The target was a CENP-V/GFA domain-containing protein from Alphaproteobacteria.

Target sequence: MSERAEVPVYEGSCQCGAVRFTARTRLEAPFQCNCSRCRRLNAVMHSVPGDDFTLLSGGEALKIYRFNSHTIAHQFCTQCGIQPFAAGSDRAGNTVHVINVHCLDEPRYDKNAISHFNGADF

Starting binder: LRRLRRRLDRLMDEMDRLMNAIRRAGRRSPAQERRAEELLVEIEAAMRALVRNGGKVKDQTILFFNHARQVVARYN

A model of the two together, with the target as the first chain:
């Protein structure tokens, strides 16, 4: 009898390895955004609730970049320049991370399921 | 602009409550799914109306909207 299996936990990192993290997710709804930063990042993203995200190491190598309304903390490695994730809040104030899926070790997702959000319209 | 922003906020609050109710229950009903889909349409329309009228949509609102889309889309 097959139910939906336990949610996978992926480990990931920036390019140089200084920043490492885990994300518990099925990667069922990856997305791309065409806003000015996301377009330049060329990232495939997925949100993860705060309880499903863990920074393992390298917090000291991260720097926060904010722009526009300054409500999203875009976090990038100061050694290699890669943004492995960003953080924001839901309506109740709980942390939500947006991970760069290609920073995960061997991410398993359907590339044909990537949705596209027109962030440049906003 | 204030009326448009208040409408957007009300829709987003309803979506947040709906997603939290689904998370607590560990499952969702067909009625909750239909309402979540309706809310996504209404929220995007409200964001576009705000922009058409010279307003700005905050990055946090965009993050929440895309997070909600991911929750709704998990059945695909």
């Amino acid at each position: 009898m097959s139910e939906r299996a336990e949610v996978p936990v992926y480990e990931g990192s920036c390019q140089c390895g200084a920043v490492r993290f885990t994300a518990r997710t099925r990667l069922e709804a990856p997305f791309q955004c065409n806003c000015s930063r996301c377009r330049r990042l060329n990232a495939v993203m997925h949100s993860v609730p705060g309880d499903d995200f863990t920074l393992l190491s390298g917090g000291e190598a991260l720097k926060i970049y904010r722009f526009n309304s300054h409500t999203i903390a875009h976090q990038f490695c100061t050694q290699c320049g890669i943004q492995p994730f960003a953080a924001g809040s839901d309506r109740a104030g709980n942390t939500v991370h947006v991970i760069n899926v290609h920073c995960l070790d061997e991410p398993r997702y359907d590339k044909n399921a990537i949705s596209h959000f027109n962030g440049a319209d906003f | 602009l204030r009326r448009l922003r208040r409408r957007l906020d009300r829709l987003m609050d309803e979506m947040d409550r709906l997603m939290n109710a689904i998370r607590r229950a560990g499952r969702r009903s067909p009625a909750q799914e239909r309402r979540a889909e309706e809310l996504l349409v209404e929220i995007e329309a409200a964001m576009r109306a705000l922009v058409r009228n010279g307003g700005k949509v905050k990055d946090q609102t965009i993050l929440f909207f895309n997070h909600a889309r991911q929750v709704v889309a998990r059945y695909n």

All structures and binding effects described here were computed, and none was measured.

## Trial 1: R69E

Incorporating R69E was predicted to reduce affinity sharply. Binder Arg69, on helix 3, had only grazed target Ser115 and Phe117, yet the glutamate variant could not be placed reliably. Such light contacts did not explain the cost of reversing the charge. The starting binder remained the parent.

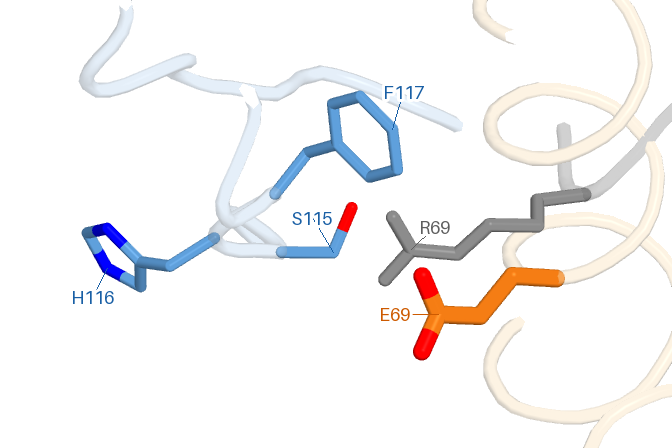
R69E, with the old side chain in gray, the new one in orange, and target Ser115, His116 and Phe117 in blue. Throughout, dashed lines are the polar contacts of just the one model drawn; the discussion ignores those that don't recur across predictions.

## Trial 2: D16A, R48V, R69M

The modelled interaction of the D16A, R48V, R69M variant lost much strength against the parent. No dependable binding position emerged. Valine could not keep the salt bridge from binder Arg48 to target Asp121, but binder Asp16, which had rested on target Arg91, and binder Arg69 changed too, leaving the cause unresolved.

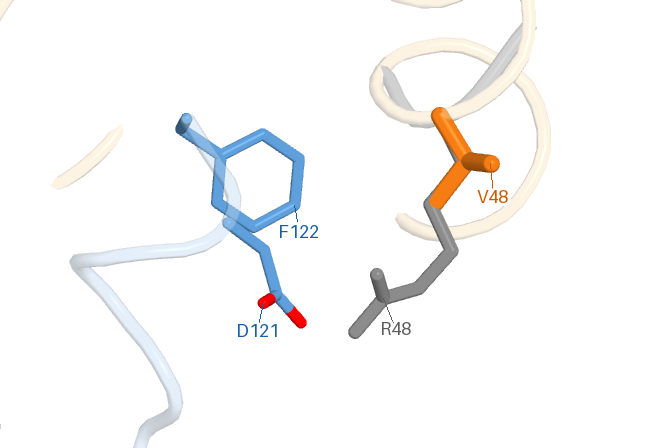
R48V near target Asp121 and Phe122, with the variant laid onto the parent's pose.

## Trial 3: M12D

The binder was changed by M12D, with no net effect on predicted binding. Both methionine and aspartate lay against target Arg91 from helix 1, so this contact apparently did not require a hydrophobic side chain. The parent was retained.

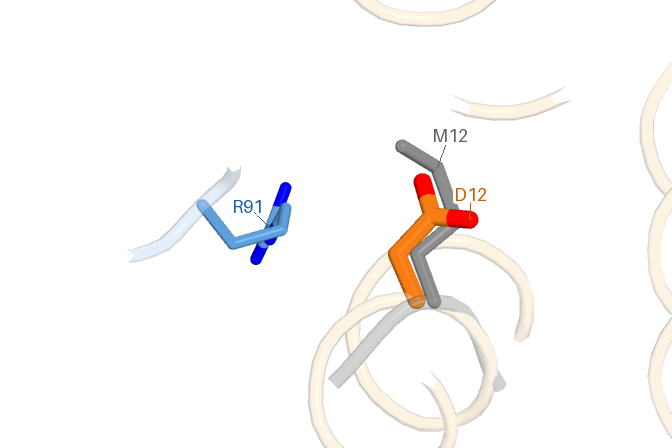
M12D beside target Arg91.

## Trial 4: R48Y

In this binder, R48Y boosted predicted binding. On helix 2, arginine had formed a salt bridge with target Asp121 and leaned on target Phe122. Tyrosine hydrogen-bonded to Asp121 and packed against both. Its ring probably offered a better packing surface while its hydroxyl still gave the aspartate a partner. The variant became the parent.

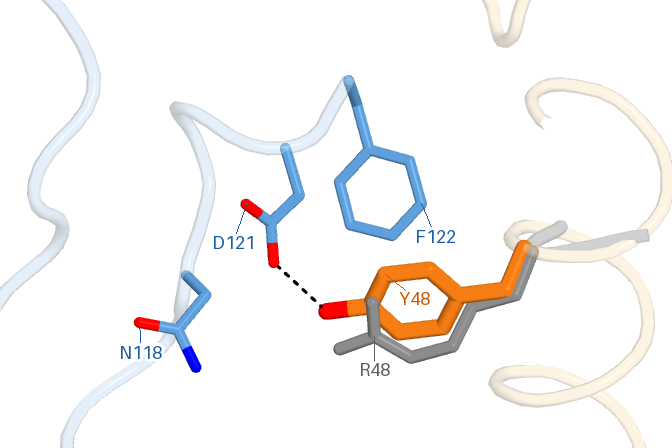
R48Y with target Asn118, Asp121 and Phe122.

## Trial 5: K58P

Incorporating K58P reduced computed affinity. Lys58, in the binder loop before helix 3, had rested against target Ser69, which proline scarcely reached. Binder Gln70 also lost its hydrogen bond to the backbone of target Ala29. Proline's rigid backbone may have shifted the loop and the following helix. The replacement was dropped.

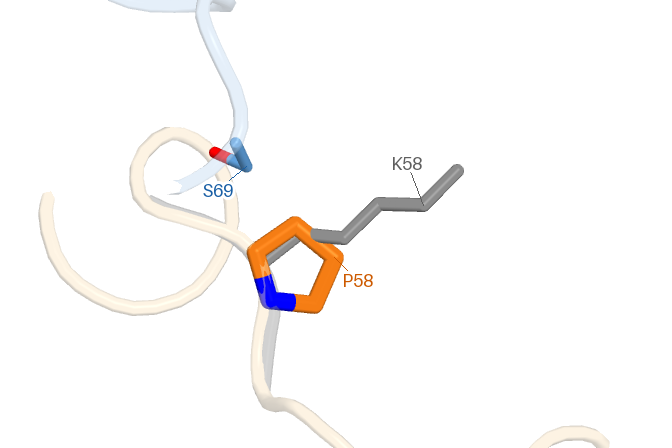
K58P beside target Ser69.

## Trial 6: F64H

The predicted interaction of the F64H variant lost strength against the parent. Phe64, on binder helix 3, had packed against target Arg91, while histidine met both Arg91 and target Asp90. The wider contact did not help, perhaps because the larger, nonpolar phenyl ring covered the arginine better. Phenylalanine stayed.

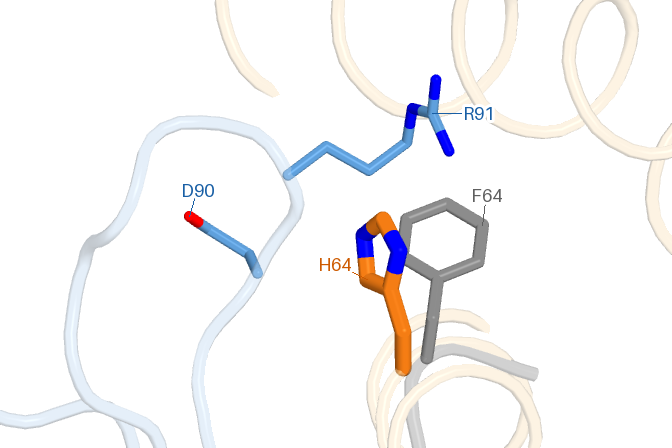
F64H with target Asp90 and Arg91.

## Trial 7: R74E

The binder was changed by R74E, and predicted binding was impaired. Late in helix 3, arginine had brushed target Val7 and Glu28. Glutamate made a backbone hydrogen bond to target Arg4 but pressed against Glu28, a possibly unfavorable pairing of like charges.

Elsewhere, binder Asp59 gained a hydrogen bond to target Ser69, while binder Asp16, Lys58 and Gln60 lost interactions with target Arg91, Ser69 and Thr71, respectively. The parent was unchanged.

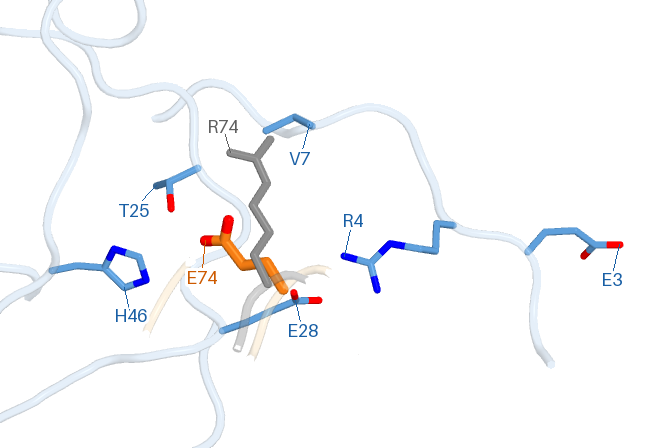
R74E among target residues including Arg4, Val7 and Glu28.

## Trial 8: V57M, D59L, Q70Y

Together, V57M, D59L and Q70Y greatly reduced predicted binding, and the binder's placement became uncertain. In the parent, Val57 had touched target Phe122, Asp59 had hydrogen-bonded to target Asn68 and Ser69, and Gln70 to target Ala29 and Ser47. Disrupted polar contacts on helix 3 were a plausible cause, though no replacement was isolated. None was kept.

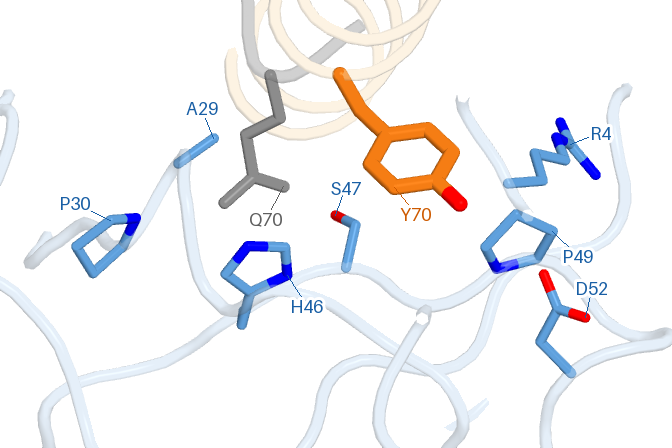
Q70Y among target residues including Ala29, His46 and Ser47.

## Trial 9: D9N, Y48K, Q60I

Incorporating D9N, Y48K and Q60I lowered computed affinity steeply. Binder Lys48 still met target Phe122 but lacked tyrosine's hydrogen bond and packing with target Asp121. Binder Ile60 only skimmed target Thr71 and Ser89, without the earlier backbone hydrogen bond to Thr71. Binder position 9 stayed at the fringe of target Arg91.

Packing against target Phe117, Ser69 and Val96 also diminished elsewhere, suggesting a broadly poorer fit. The variant was set aside.

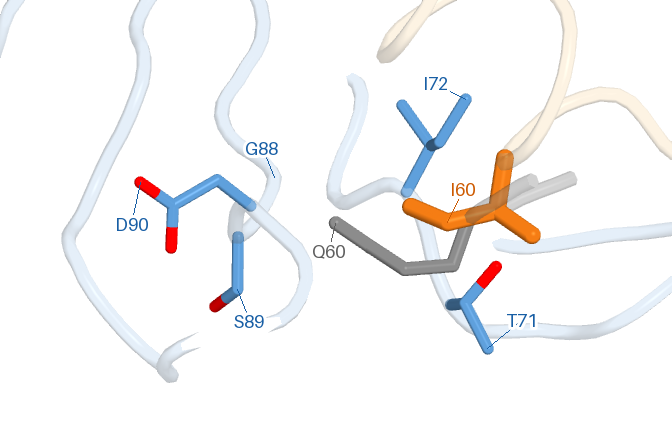
Q60I near target Thr71, Ile72 and Ser89.

## Trial 10: D59L, I62A, F64I

The modelled interaction of the D59L, I62A, F64I variant was far weaker than the parent's, with no trustworthy docked arrangement. Leucine could not make aspartate's side-chain hydrogen bond to target Asn68, alanine offered less bulk toward target Phe117 and Phe122, and isoleucine removed the ring beside target Arg91. Any of these helix 3 changes could have contributed, and the parent stood.

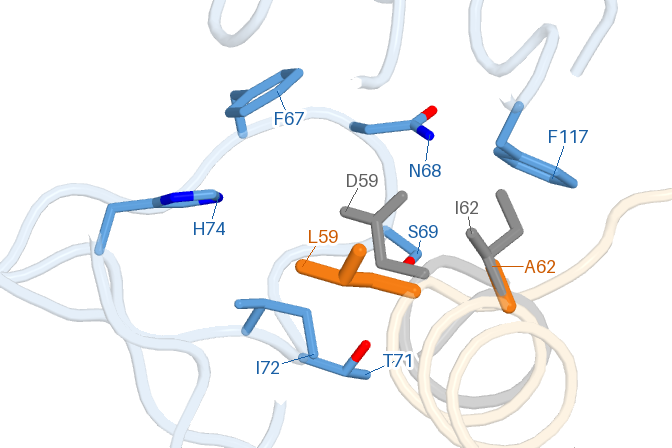
D59L and I62A laid onto the parent's pose, near target Asn68, Ser69 and Phe117.

## Trial 11: L63F

The binder was changed by L63F, and predicted binding was enhanced. Leu63, on binder helix 3, had occupied a nonpolar patch formed by target Ile72, Gly88, Val96 and Val98. Phenylalanine kept those contacts and reached target Ala87, probably filling the patch more completely. The gain came despite loss of the hydrogen bond from binder Gln70 to the backbone of target Ala29. The new parent carried R48Y and L63F.

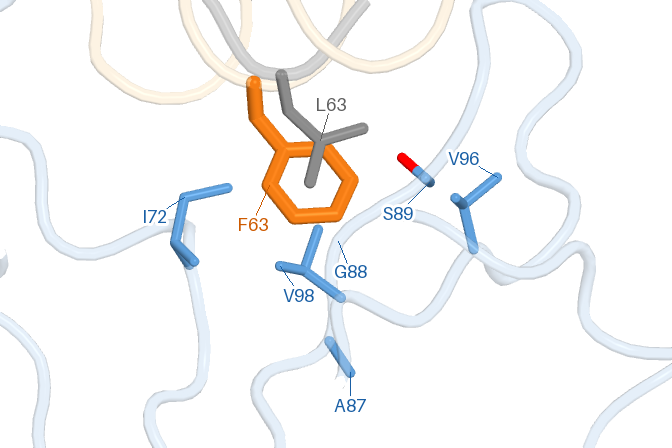
L63F with target Ile72, Ala87, Gly88, Val96 and Val98.

## Trial 12: D9E, Q60D, H67Y

In this binder, D9E, Q60D and H67Y together boosted predicted binding. Binder Glu9 preserved the salt bridge to target Arg91, and binder Asp60 stayed against target Thr71, now with a backbone hydrogen bond. Binder Tyr67 kept histidine's packing on target Val96 but gave up its contacts with target Ser47.

Binder Asp59 also changed partners, trading hydrogen bonds to target Asn68 and the Ser69 backbone for bonds to the Ser69 side chain and the backbones of target His70 and Thr71. A better fit to this target loop may have produced the gain, but no single replacement could be credited. All three entered the parent.

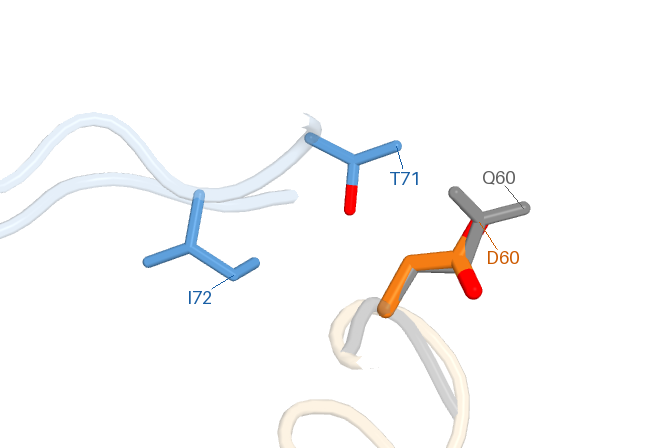
Q60D beside target Thr71 and Ile72.

## Trial 13: Q70H

Incorporating Q70H was predicted to reduce affinity. Binder Gln70 had hydrogen-bonded to target His46 and Ser47 and to the backbones of target Ala29 and Ser47. Histidine merely lay against His46 and Ser47, and binder Asp59 lost its newly acquired bonds and returned to target Asn68. The flexible amide apparently reached partners that a rigid ring could not, and glutamine was retained.

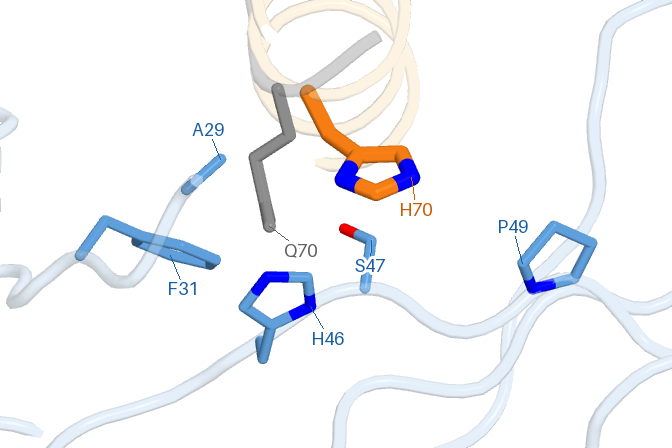
Q70H with target Ala29, Phe31, His46 and Ser47.

## Trial 14: M12V, V57Y, F63W

The computed interaction of the M12V, V57Y, F63W variant fell far below the parent's, and no reliable complex was obtained. Tryptophan may have overfilled the patch around target Val96, or tyrosine may have crowded target Phe122. Neither effect could be separated from that of valine near target Arg91. The variant was discarded.

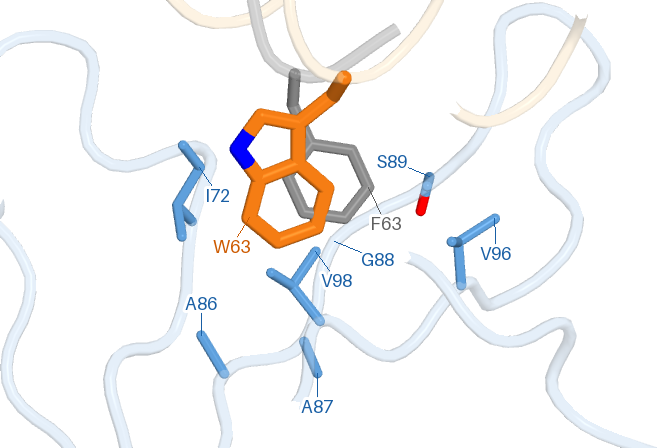
F63W near target Ile72, Ala87, Val96 and Val98.

## Trial 15: V51Y

The binder was changed by V51Y, and weaker predicted binding followed. Val51, on binder helix 2, had sat against target Phe122, while tyrosine also touched target Asp121. The contacts did not explain the loss, although a large ring next to binder Tyr48 may have been hard to accommodate. Valine stayed.

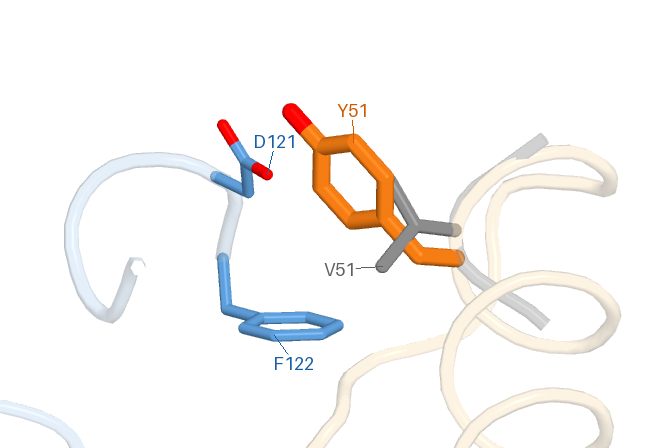
V51Y beside target Asp121 and Phe122.

## Trial 16: M12I, Y48F, F64Y

In combination, M12I, Y48F and F64Y strongly reduced predicted binding. All three positions kept their packing partners, but binder Phe48 lacked the hydroxyl that had bonded to target Asp121. Binder Met47 also left target Phe117, and binder Asp59 lost its bond to the backbone of target His70. The missing hydroxyl was a plausible contributor, though it was not tested alone. The parent was kept.

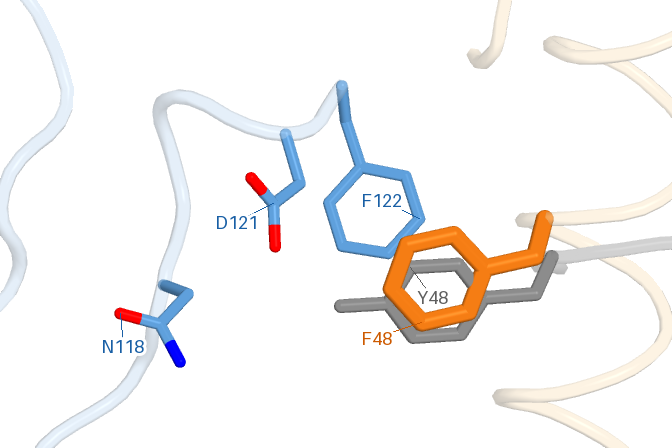
Y48F with target Asn118, Asp121 and Phe122.

## Trial 17: K58R, D59I, Y67E

Incorporating K58R, D59I and Y67E cut predicted affinity severely and left the binding position unresolved. Isoleucine could not reproduce aspartate's side-chain hydrogen bonds to the target loop from Ser69 to Thr71. Glutamate brought a charge where tyrosine had met nonpolar target Val96. Either seemed a likelier cause than the conservative change to arginine, but none was isolated or carried forward.

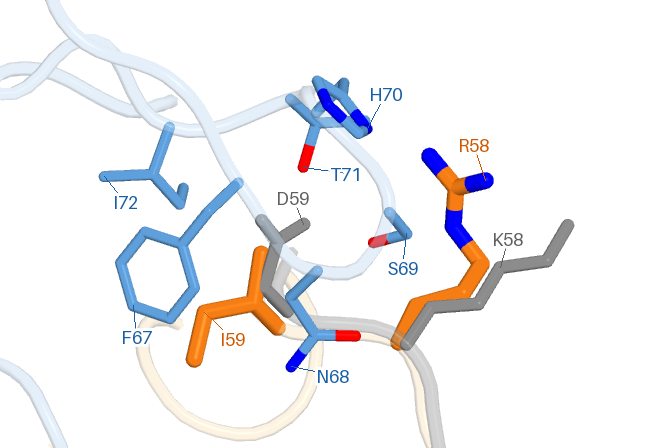
D59I and K58R laid onto the parent's pose, near target Asn68, Ser69, His70 and Thr71.

## Final design

The best design came from trial 12 and carried D9E, R48Y, Q60D, L63F and H67Y. It was predicted to bind far better than the starting binder, with a confidently modelled interface.

Final binder: LRRLRRRLERLMDEMDRLMNAIRRAGRRSPAQERRAEELLVEIEAAMYALVRNGGKVKDDTIFFFNYARQVVARYN

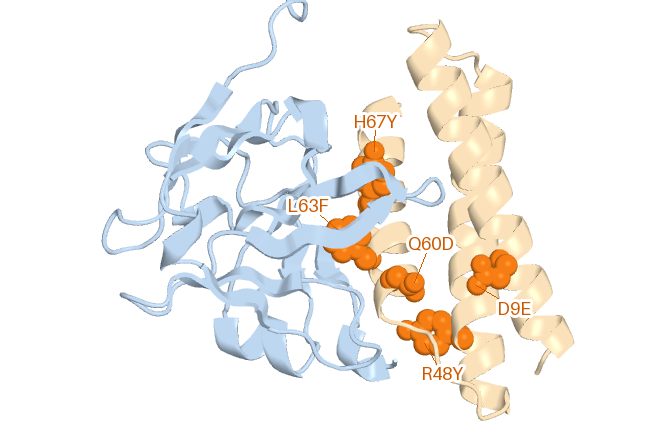
The final complex, with the target in pale blue, the binder in pale orange and side chains that differ from the start as orange spheres.

## What the predictions favored

On binder helix 3, the predictions favored phenylalanine at 63 for the nonpolar patch around target Ile72, Ala87, Val96 and Val98. Polar side chains flanked it: aspartate at 59 for the target loop from Ser69 to Thr71, and glutamine at 70 for target Ala29, His46 and Ser47. Binder Asp60 and Tyr67 were supported only as a group with Glu9.

At target Asp121 and Phe122, the preferred partner was binder Tyr48, which combined packing with a hydrogen bond. Nonpolar binder Met47, Val51, Val57, Ile62 and Phe65 covered the surface formed by target Phe117 and Phe122. Target Arg91 was met by acidic side chains at binder positions 9 and 13 and by phenylalanine at 64, while position 12 tolerated aspartate.

The predictions argued against proline at binder position 58, tyrosine at 51, histidine at 64 or 70, and glutamate at 74 or especially 69. Hydrophobic replacements of binder Asp59 also looked best avoided, although they were only tried alongside other changes.